Side-chain replacements in a nanobody designed against a bacterial TIGR04076 family protein

The target, a bacterial TIGR04076 family protein or one domain of it, has the sequence: MRDLKVEVVEVKERCGARHKVGDTFYIRGEGTIEIPAGKRACIFALNSLFPFLTTKQREDELPDDDWIAETELLTCPDPKGVLFKVVPLK

The starting nanobody (VHH) has the sequence: QVQLQESGGGLVQPGSSLRLSCAASGFTFDNMEMHWVRQAPGKGPEWVSIIRSDGSRANYATSVKGRFSISRDNPSKTLYLQMNSLRPEDSAVYYCARSPGVIPSRPHSPRSYDYRGQGTQVTVSS

Co-folded model of the target and the binder:
């Protein structure tokens, strides 16, 4: 099971949680989130992402053509809001 | 402004090869997984291929697997599709597109791809 980096790569129109491009947080181990000091993460985005994140941590166990294994980019619940890039760390 | 410009199409015989290019500008190309999508006359859009933002992984529609190869060159901000062993059913306008980002509750929605170019016509006929 791998840690994940979650990074904001685009704000399509605007974000009510004031996320900006470059904002980054991490999924560490099982069920743990690390947010850098003085930073915030939108709870609605996190809620929508969590089912994907727990499976993405195990991407090496998925078939190569599984949609989660193929996917790096997810939107927050507002499709005109924030685009997150989710990649496994080593 | 986000711009995508496709090129490299043409009229070819069955069994021929073509290499399509997609020039990107107006966004951080290196951050985006990219797609090829094609549309034949009278048909809806058909997803063709995806490549990760760093080029490390790619996948293909079953109809083109083994014949087509997607690649990217991040320094030049260019996406490619190498099409080998072309068949008449591959005839279509080919578009490159940015990933729209997956909404986790609705993971497969190819209609929302971010198309910005006019596409490039590929015609395969004898």
């Amino acid at each position: 099971m791998r840690d994940l980096k979650v990074e904001v790569v685009e704000v399509k129109e605007r974000c009510g949680a004031r996320h900006k491009v470059g904002d980054t947080f991490y999924i560490r181990g099982e069920g743990t989130i690390e947010i850098p000091a003085g930073k915030r993460a939108c709870i609605f985005a996190l809620n929508s992402l969590f089912p994907f994140l727990t499976t993405k941590q195990r991407e090496d166990e998925l078939p190569d053509d599984d949609w989660i294994a193929e996917t790096e980019l997810l939107t927050c619940p507002d499709p005109k809001g924030v685009l997150f890039k989710v990649v496994p760390l080593k | 402004q986000v711009q995508l410009q496709e090129s490299g199409g043409g009229l070819v015989q069955p069994g021929s090869s073509l290499r399509l290019s997609c020039a990107a500008s107006g966004f951080t190309f290196d951050n985006m997984e990219m797609h090829w999508v094609r549309q034949a006359p009278g048909k809806g859009p058909e997803w063709v291929s995806i490549i990760r933002s760093d080029g490390s992984r790619a996948n293909y529609a079953t109809s083109v697997k083994g014949r087509f190869s997607i690649s990217r060159d991040n320094p030049s901000k260019t996406l490619y599709l190498q099409m080998n062993s072309l068949r008449p059913e591959d005839s279509a306008v080919y578009y490159c597109a940015r990933s729209p980002g997956v909404i986790p509750s609705r993971p497969h929605s190819p209609r929302s791809y971010d198309y910005r170019g006019q596409g490039t016509q590929v015609t395969v006929s004898s």

The site centres on a target strand, Leu73 to Thr75, with nonpolar surface from Val9, Trp67 and Leu83 nearby. Around it lie the target's acidic Glu10, Glu59, Asp64, Glu70 and Glu72 and its basic Lys12, Lys56 and Lys85. All three of the nanobody's binding loops, CDR1 to CDR3, meet this surface. Numbering is sequential along each chain and follows no antibody scheme.

The structures and binding effects described here are all computational estimates, which experiments would have to confirm. Every replacement is in the nanobody, and each variant is made from and compared with the incumbent, the best design so far.

The first variant changes proline 107 to methionine in CDR3 and is predicted to be neutral. Both side chains rest against the target's Trp67, so a flexible nonpolar chain seems to serve as well as the proline ring. The starting design remains the incumbent.

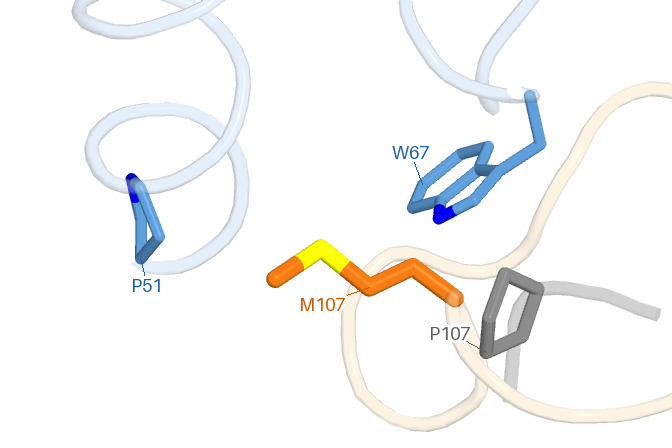
Proline 107 to methionine beside target Pro51 and Trp67, with the old side chain in gray, the new in orange and target residues in blue. Each close-up shows one of several predicted models, with close polar atoms joined by dashes; only those that persist from model to model count as bonds in the text.

Changing serine 99 to methionine, also in CDR3, brings no predicted gain or loss. Serine only grazes the target's Leu73, and methionine, despite its length, finds no lasting partner. Serine stays.

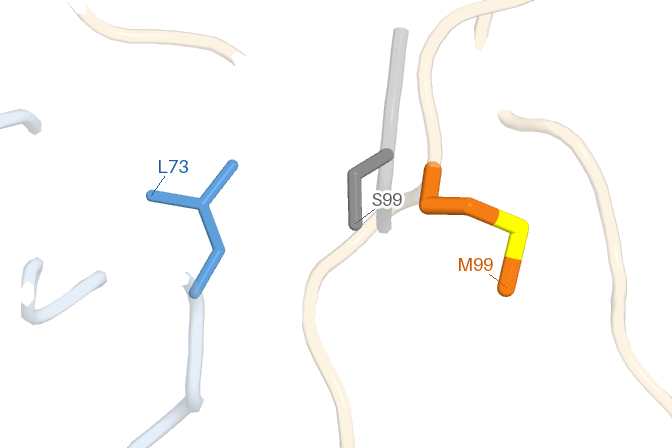
Serine 99 to methionine, with target Leu73.

A variant combining glutamate 33 to glutamine in CDR1 with asparagine 59 to lysine in CDR2 scores above the incumbent. Glu33 hydrogen-bonds to the target backbone at Glu72 and Leu73, but holds its negative charge close to that of Glu72. Glutamine bonds to the backbone of target Glu70 and Glu72, presumably without that repulsion. Lys59 gives up asparagine's hydrogen bond to target Glu70 for one to the Asp64 backbone. This comparison alone cannot apportion the credit, and both replacements are carried forward.

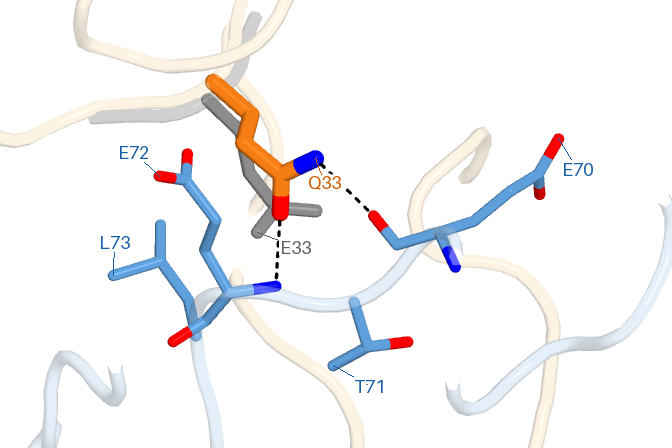
Glutamate 33 to glutamine, with target Glu70, Thr71, Glu72 and Leu73.

Serine 99 to arginine is predicted to be neutral. Arginine forms a salt bridge with target Glu70 and hydrogen-bonds to its backbone and to Thr71. However, the nanobody's Met32 loses contact with target Leu73, and its Pro110 with target Glu70, which may cancel the benefit. The incumbent is unchanged.

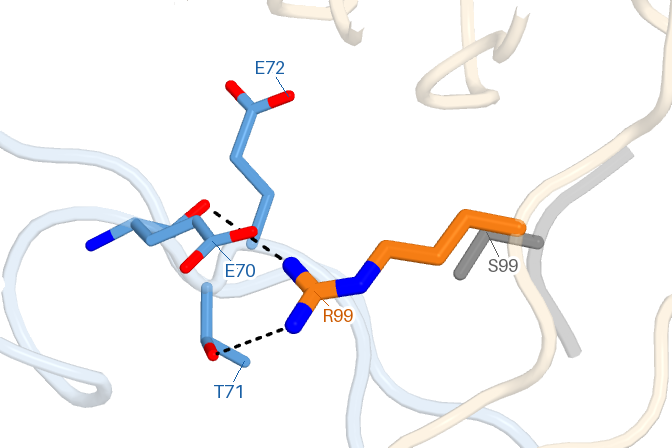
Serine 99 to arginine, with target Glu70, Thr71 and Glu72.

Glutamine 33 to lysine produces a large predicted loss and is discarded. The model cannot place this variant reliably, so its contacts are unknown. Although a positive charge might seem suited to the target's glutamates, lysine probably cannot reproduce the backbone hydrogen bonding of glutamine's amide.

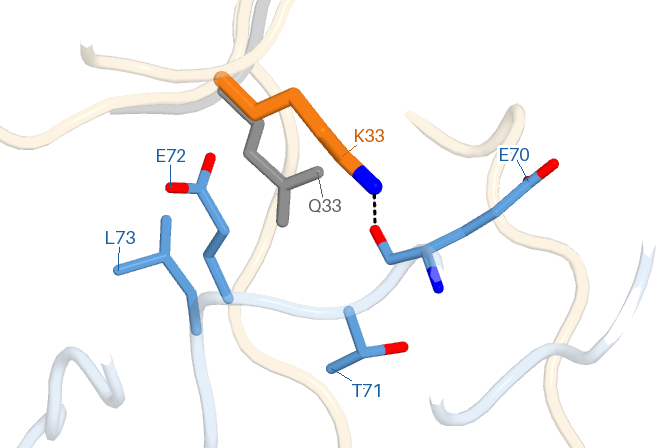
Glutamine 33 to lysine, with target Glu70, Thr71, Glu72 and Leu73.

In CDR3, proline 100 to tyrosine is predicted to be harmless but no help. The incumbent's proline has no persistent target contact, and tyrosine merely brushes the target's Lys12 and Pro79. Proline is retained.

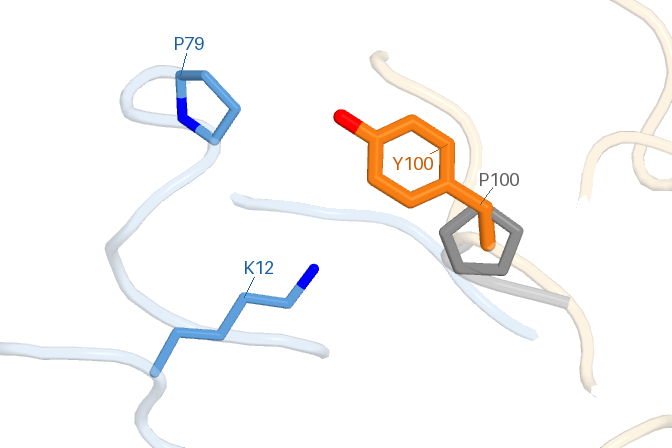
Proline 100 to tyrosine, with target Lys12 and Pro79.

At the adjacent position, glycine 101 to leucine makes the nanobody less likely to bind, by the model. Glycine lies lightly against target Leu73, Thr75 and Leu83. Leucine manages only glancing contact with target Lys12 and Thr75, while the nanobody's Pro110 leaves target Glu70. There may be little room for a side chain here, and glycine is kept.

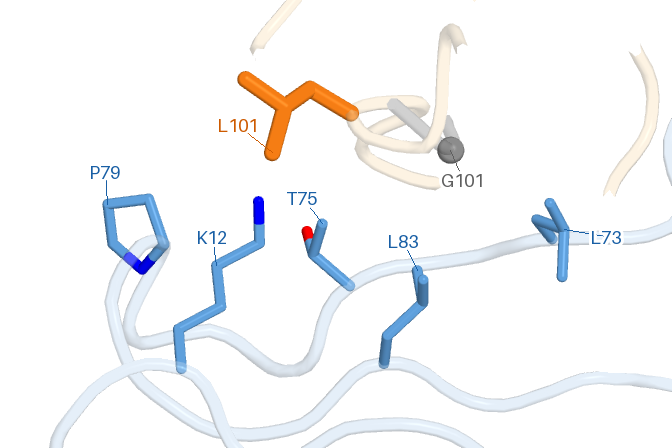
Glycine 101 to leucine, with target Lys12, Leu73, Thr75, Pro79 and Leu83.

Together, arginine 98 to leucine and serine 109 to asparagine are predicted to be deleterious. Neither original CDR3 residue holds a stable target contact in this incumbent, and the variant yields no dependable complex, so the contacts do not explain the result. Neither replacement is adopted.

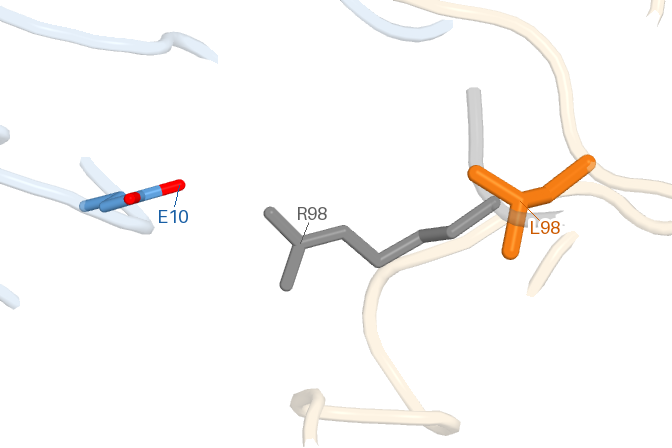
Arginine 98 to leucine, with target Glu10.

The variant changing glycine 101 to phenylalanine scores far below the incumbent and is set aside. Its binding arrangement is uncertain, but a ring faring worse than leucine fits the idea of limited space where glycine approaches the target strand.

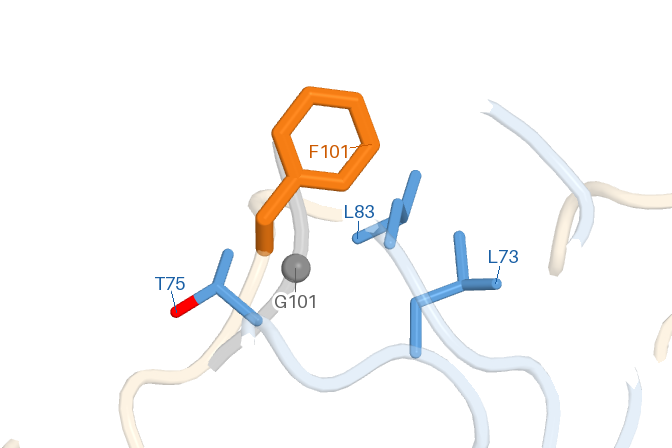
Glycine 101 to phenylalanine, with target Leu73, Thr75 and Leu83.

Returning lysine 59 to asparagine gives a predicted gain and a new incumbent. Asparagine keeps the hydrogen bond to the target's Asp64 backbone and restores the one to Glu70, suggesting that a short amide fits here better than a long cation. This design differs from the start only by Gln33, which isolates that replacement as the helpful member of the earlier pair.

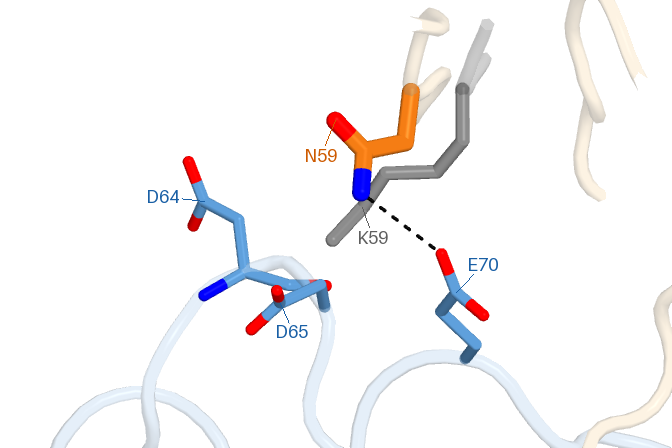
Lysine 59 to asparagine, with target Asp64, Asp65 and Glu70.

Pairing valine 102 to asparagine with histidine 108 to phenylalanine in CDR3 is predicted to be harmful. Position 102 keeps its main-chain hydrogen bonds with target Leu73 and Thr75 but loses its packing against Trp67 and Thr71. Phe108 also lacks histidine's slight contact with target Trp67. Either replacement could be responsible, and both are dropped.

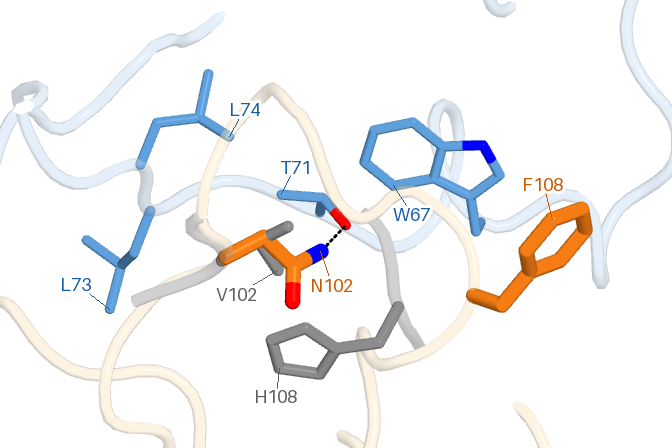
Valine 102 to asparagine and histidine 108 to phenylalanine, with target Trp67, Thr71, Leu73 and Leu74.

Glycine 101 to threonine brings a predicted loss. Threonine does settle against target Leu83, but contacts shift elsewhere, with some gained and others lost, including that of nanobody Pro110 with target Thr71. Since leucine, phenylalanine and threonine all fall short, the loop may depend on glycine's small size or backbone freedom. The incumbent stands.

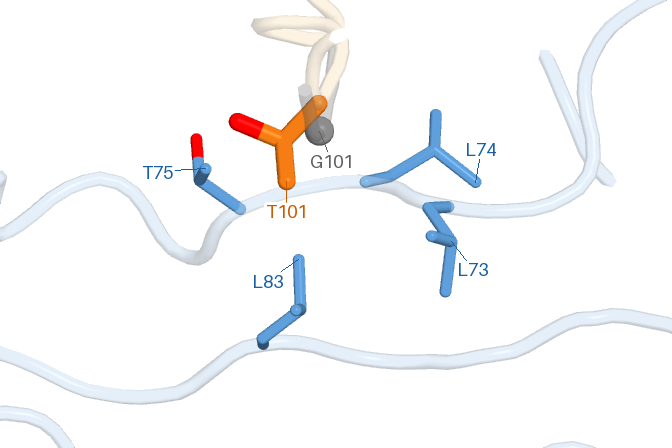
Glycine 101 to threonine, with target Leu73, Leu74, Thr75 and Leu83.

Serine 99 to glutamate is predicted to be beneficial and is carried forward. Glutamate lies more fully against target Leu73 than serine does. Elsewhere, the nanobody's Arg98 regains a salt bridge with target Glu10, its Ile50 meets target Glu70, and its Asp30 backbone bonds to target Lys85, although other contacts lapse, including a salt bridge from nanobody Arg57 to target Glu59. Methionine and arginine are neutral here in earlier incumbents, so length alone seems insufficient, and the negative charge may help position the loop.

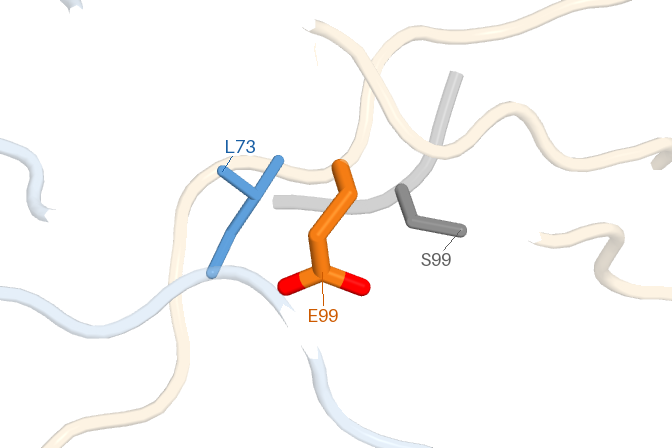
Serine 99 to glutamate, with target Leu73.

With asparagine 31 to histidine in CDR1 and arginine 98 to isoleucine in CDR3, the design scores below the incumbent. Histidine preserves the contact with target Val9, whereas isoleucine cannot form arginine's salt bridge to target Glu10. That is a plausible cause, though the replacements are not tested separately. Neither is kept.

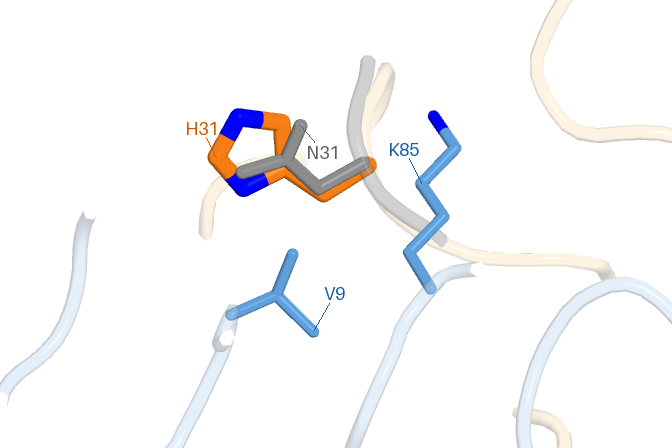
Asparagine 31 to histidine, with target Val9 and Lys85.

Valine 102 to tyrosine leaves the nanobody less likely to bind, by the model. The main-chain bonds survive, as does packing against target Trp67 and Leu74, but contact with Thr71 goes. The nanobody's Pro107 and His108 also part from target Trp67, and its Met32 from target Leu73, as though the ring crowds the interface. Valine stays.

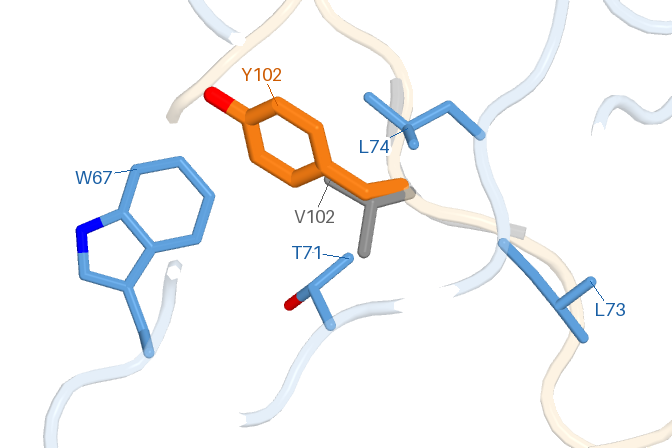
Valine 102 to tyrosine, with target Trp67, Thr71, Leu73 and Leu74.

Proline 107 to tryptophan is predicted to be deleterious and is not retained. Tryptophan still meets target Trp67, but nanobody His108 no longer does, and nanobody Ile50 loses target Glu70. Given that methionine is tolerated, rigid bulk is the likely difficulty.

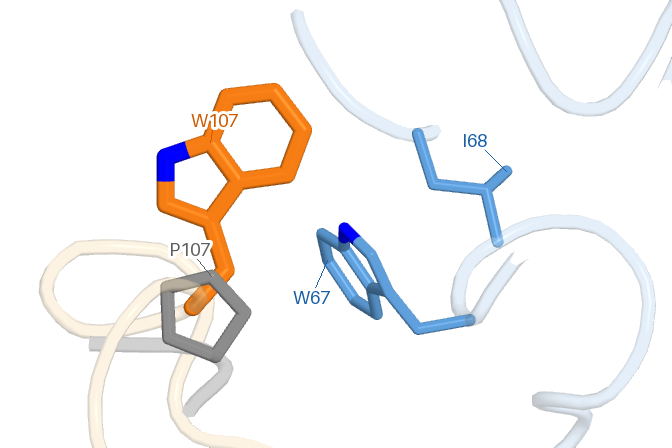
Proline 107 to tryptophan, with target Trp67 and Ile68.

Made alone, valine 102 to asparagine causes a large predicted loss. Asparagine keeps the main-chain bonds and the contact with target Trp67, and even hydrogen-bonds to Thr71. Yet packing against target Thr71 and Leu74 disappears, and nanobody His108 leaves target Trp67. The new bond probably cannot repay the cost of putting a polar amide in largely nonpolar surroundings. The incumbent keeps valine.

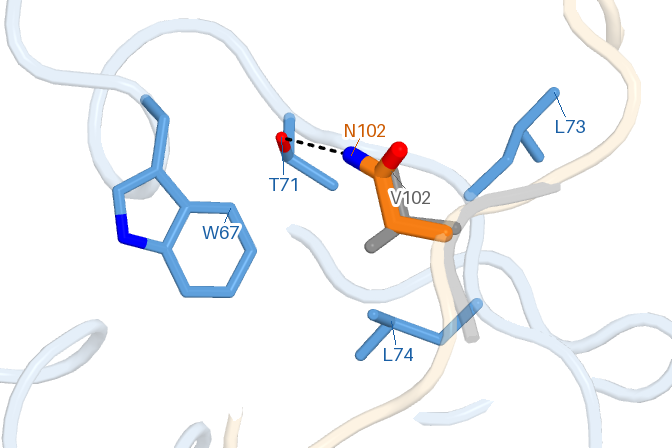
Valine 102 to asparagine, with target Trp67, Thr71, Leu73 and Leu74.

In CDR1, methionine 32 to phenylalanine is predicted to be helpful, and this variant becomes the incumbent. Both residues sit against target Leu73 and Leu83, and nanobody Gln33 ceases to pack against target Leu73, so no new partner explains the gain. The flat, less flexible ring may simply cover the two leucines better.

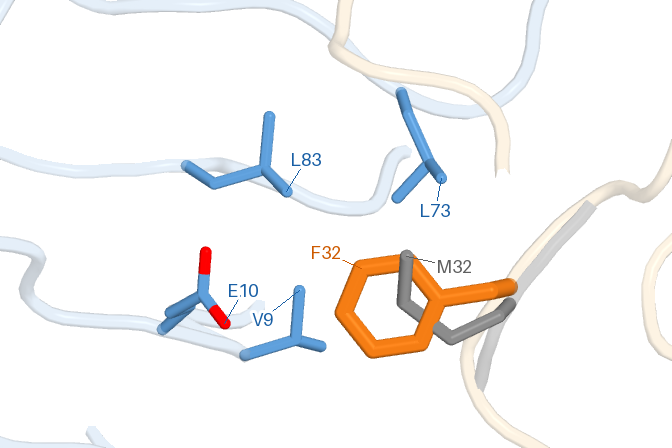
Methionine 32 to phenylalanine, with target Val9, Glu10, Leu73 and Leu83.

Combining serine 53 to glycine in CDR2 with proline 100 to tyrosine is predicted to be neutral. Glycine retains a main-chain bond to target Glu72 but forfeits serine's side-chain bonds to Glu72 and Lys85. Where proline only skims the target, Tyr100 lies against target Lys12 and Thr75 and forms hydrogen bonds with Lys12 and the Pro79 backbone. These effects may offset each other, and the incumbent is unchanged.

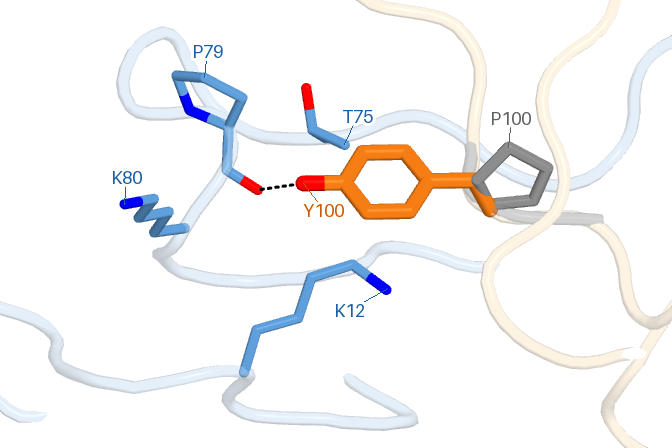
Proline 100 to tyrosine, with target Lys12, Thr75, Pro79 and Lys80.

The best design overall carries methionine 32 to phenylalanine, glutamate 33 to glutamine and serine 99 to glutamate. It scores far above the start, and its interface is predicted with confidence.

Its sequence is: QVQLQESGGGLVQPGSSLRLSCAASGFTFDNFQMHWVRQAPGKGPEWVSIIRSDGSRANYATSVKGRFSISRDNPSKTLYLQMNSLRPEDSAVYYCAREPGVIPSRPHSPRSYDYRGQGTQVTVSS

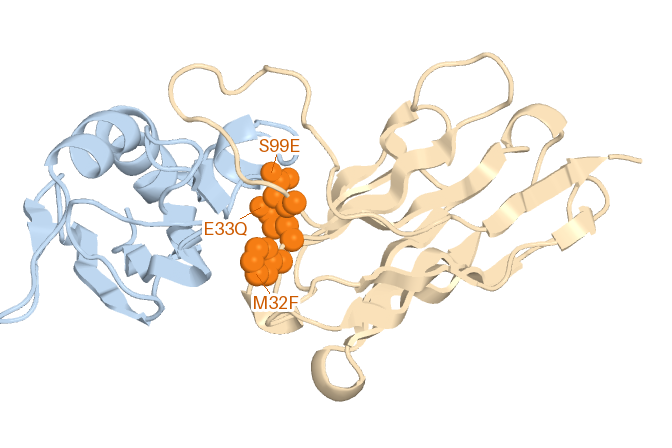
The final complex, with the target in pale blue, the nanobody in pale orange and side chains that differ from the start as orange spheres.

Against this target, the predictions favor a binder whose CDR3 backbone pairs with the strand at target Leu73 and Thr75, with glycine at binder position 101 and a compact nonpolar residue such as valine at 102. They prefer phenylalanine at binder position 32 over the target's Leu73 and Leu83, glutamate at binder position 99, and proline or methionine at 107 beside target Trp67. Facing the target's acidic residues, they favor neutral amides, Gln33 and Asn59. The binder's Arg52, Arg57, Arg98 and Arg111 supply modelled salt bridges, though none is tested alone.

The predictions disfavor either charge at binder position 33, lysine at 59, added side chains at 101, asparagine at 102, and large rings at 102 or 107. An extra salt bridge or hydrogen bond does not assure a predicted gain, particularly when it comes at the expense of existing packing.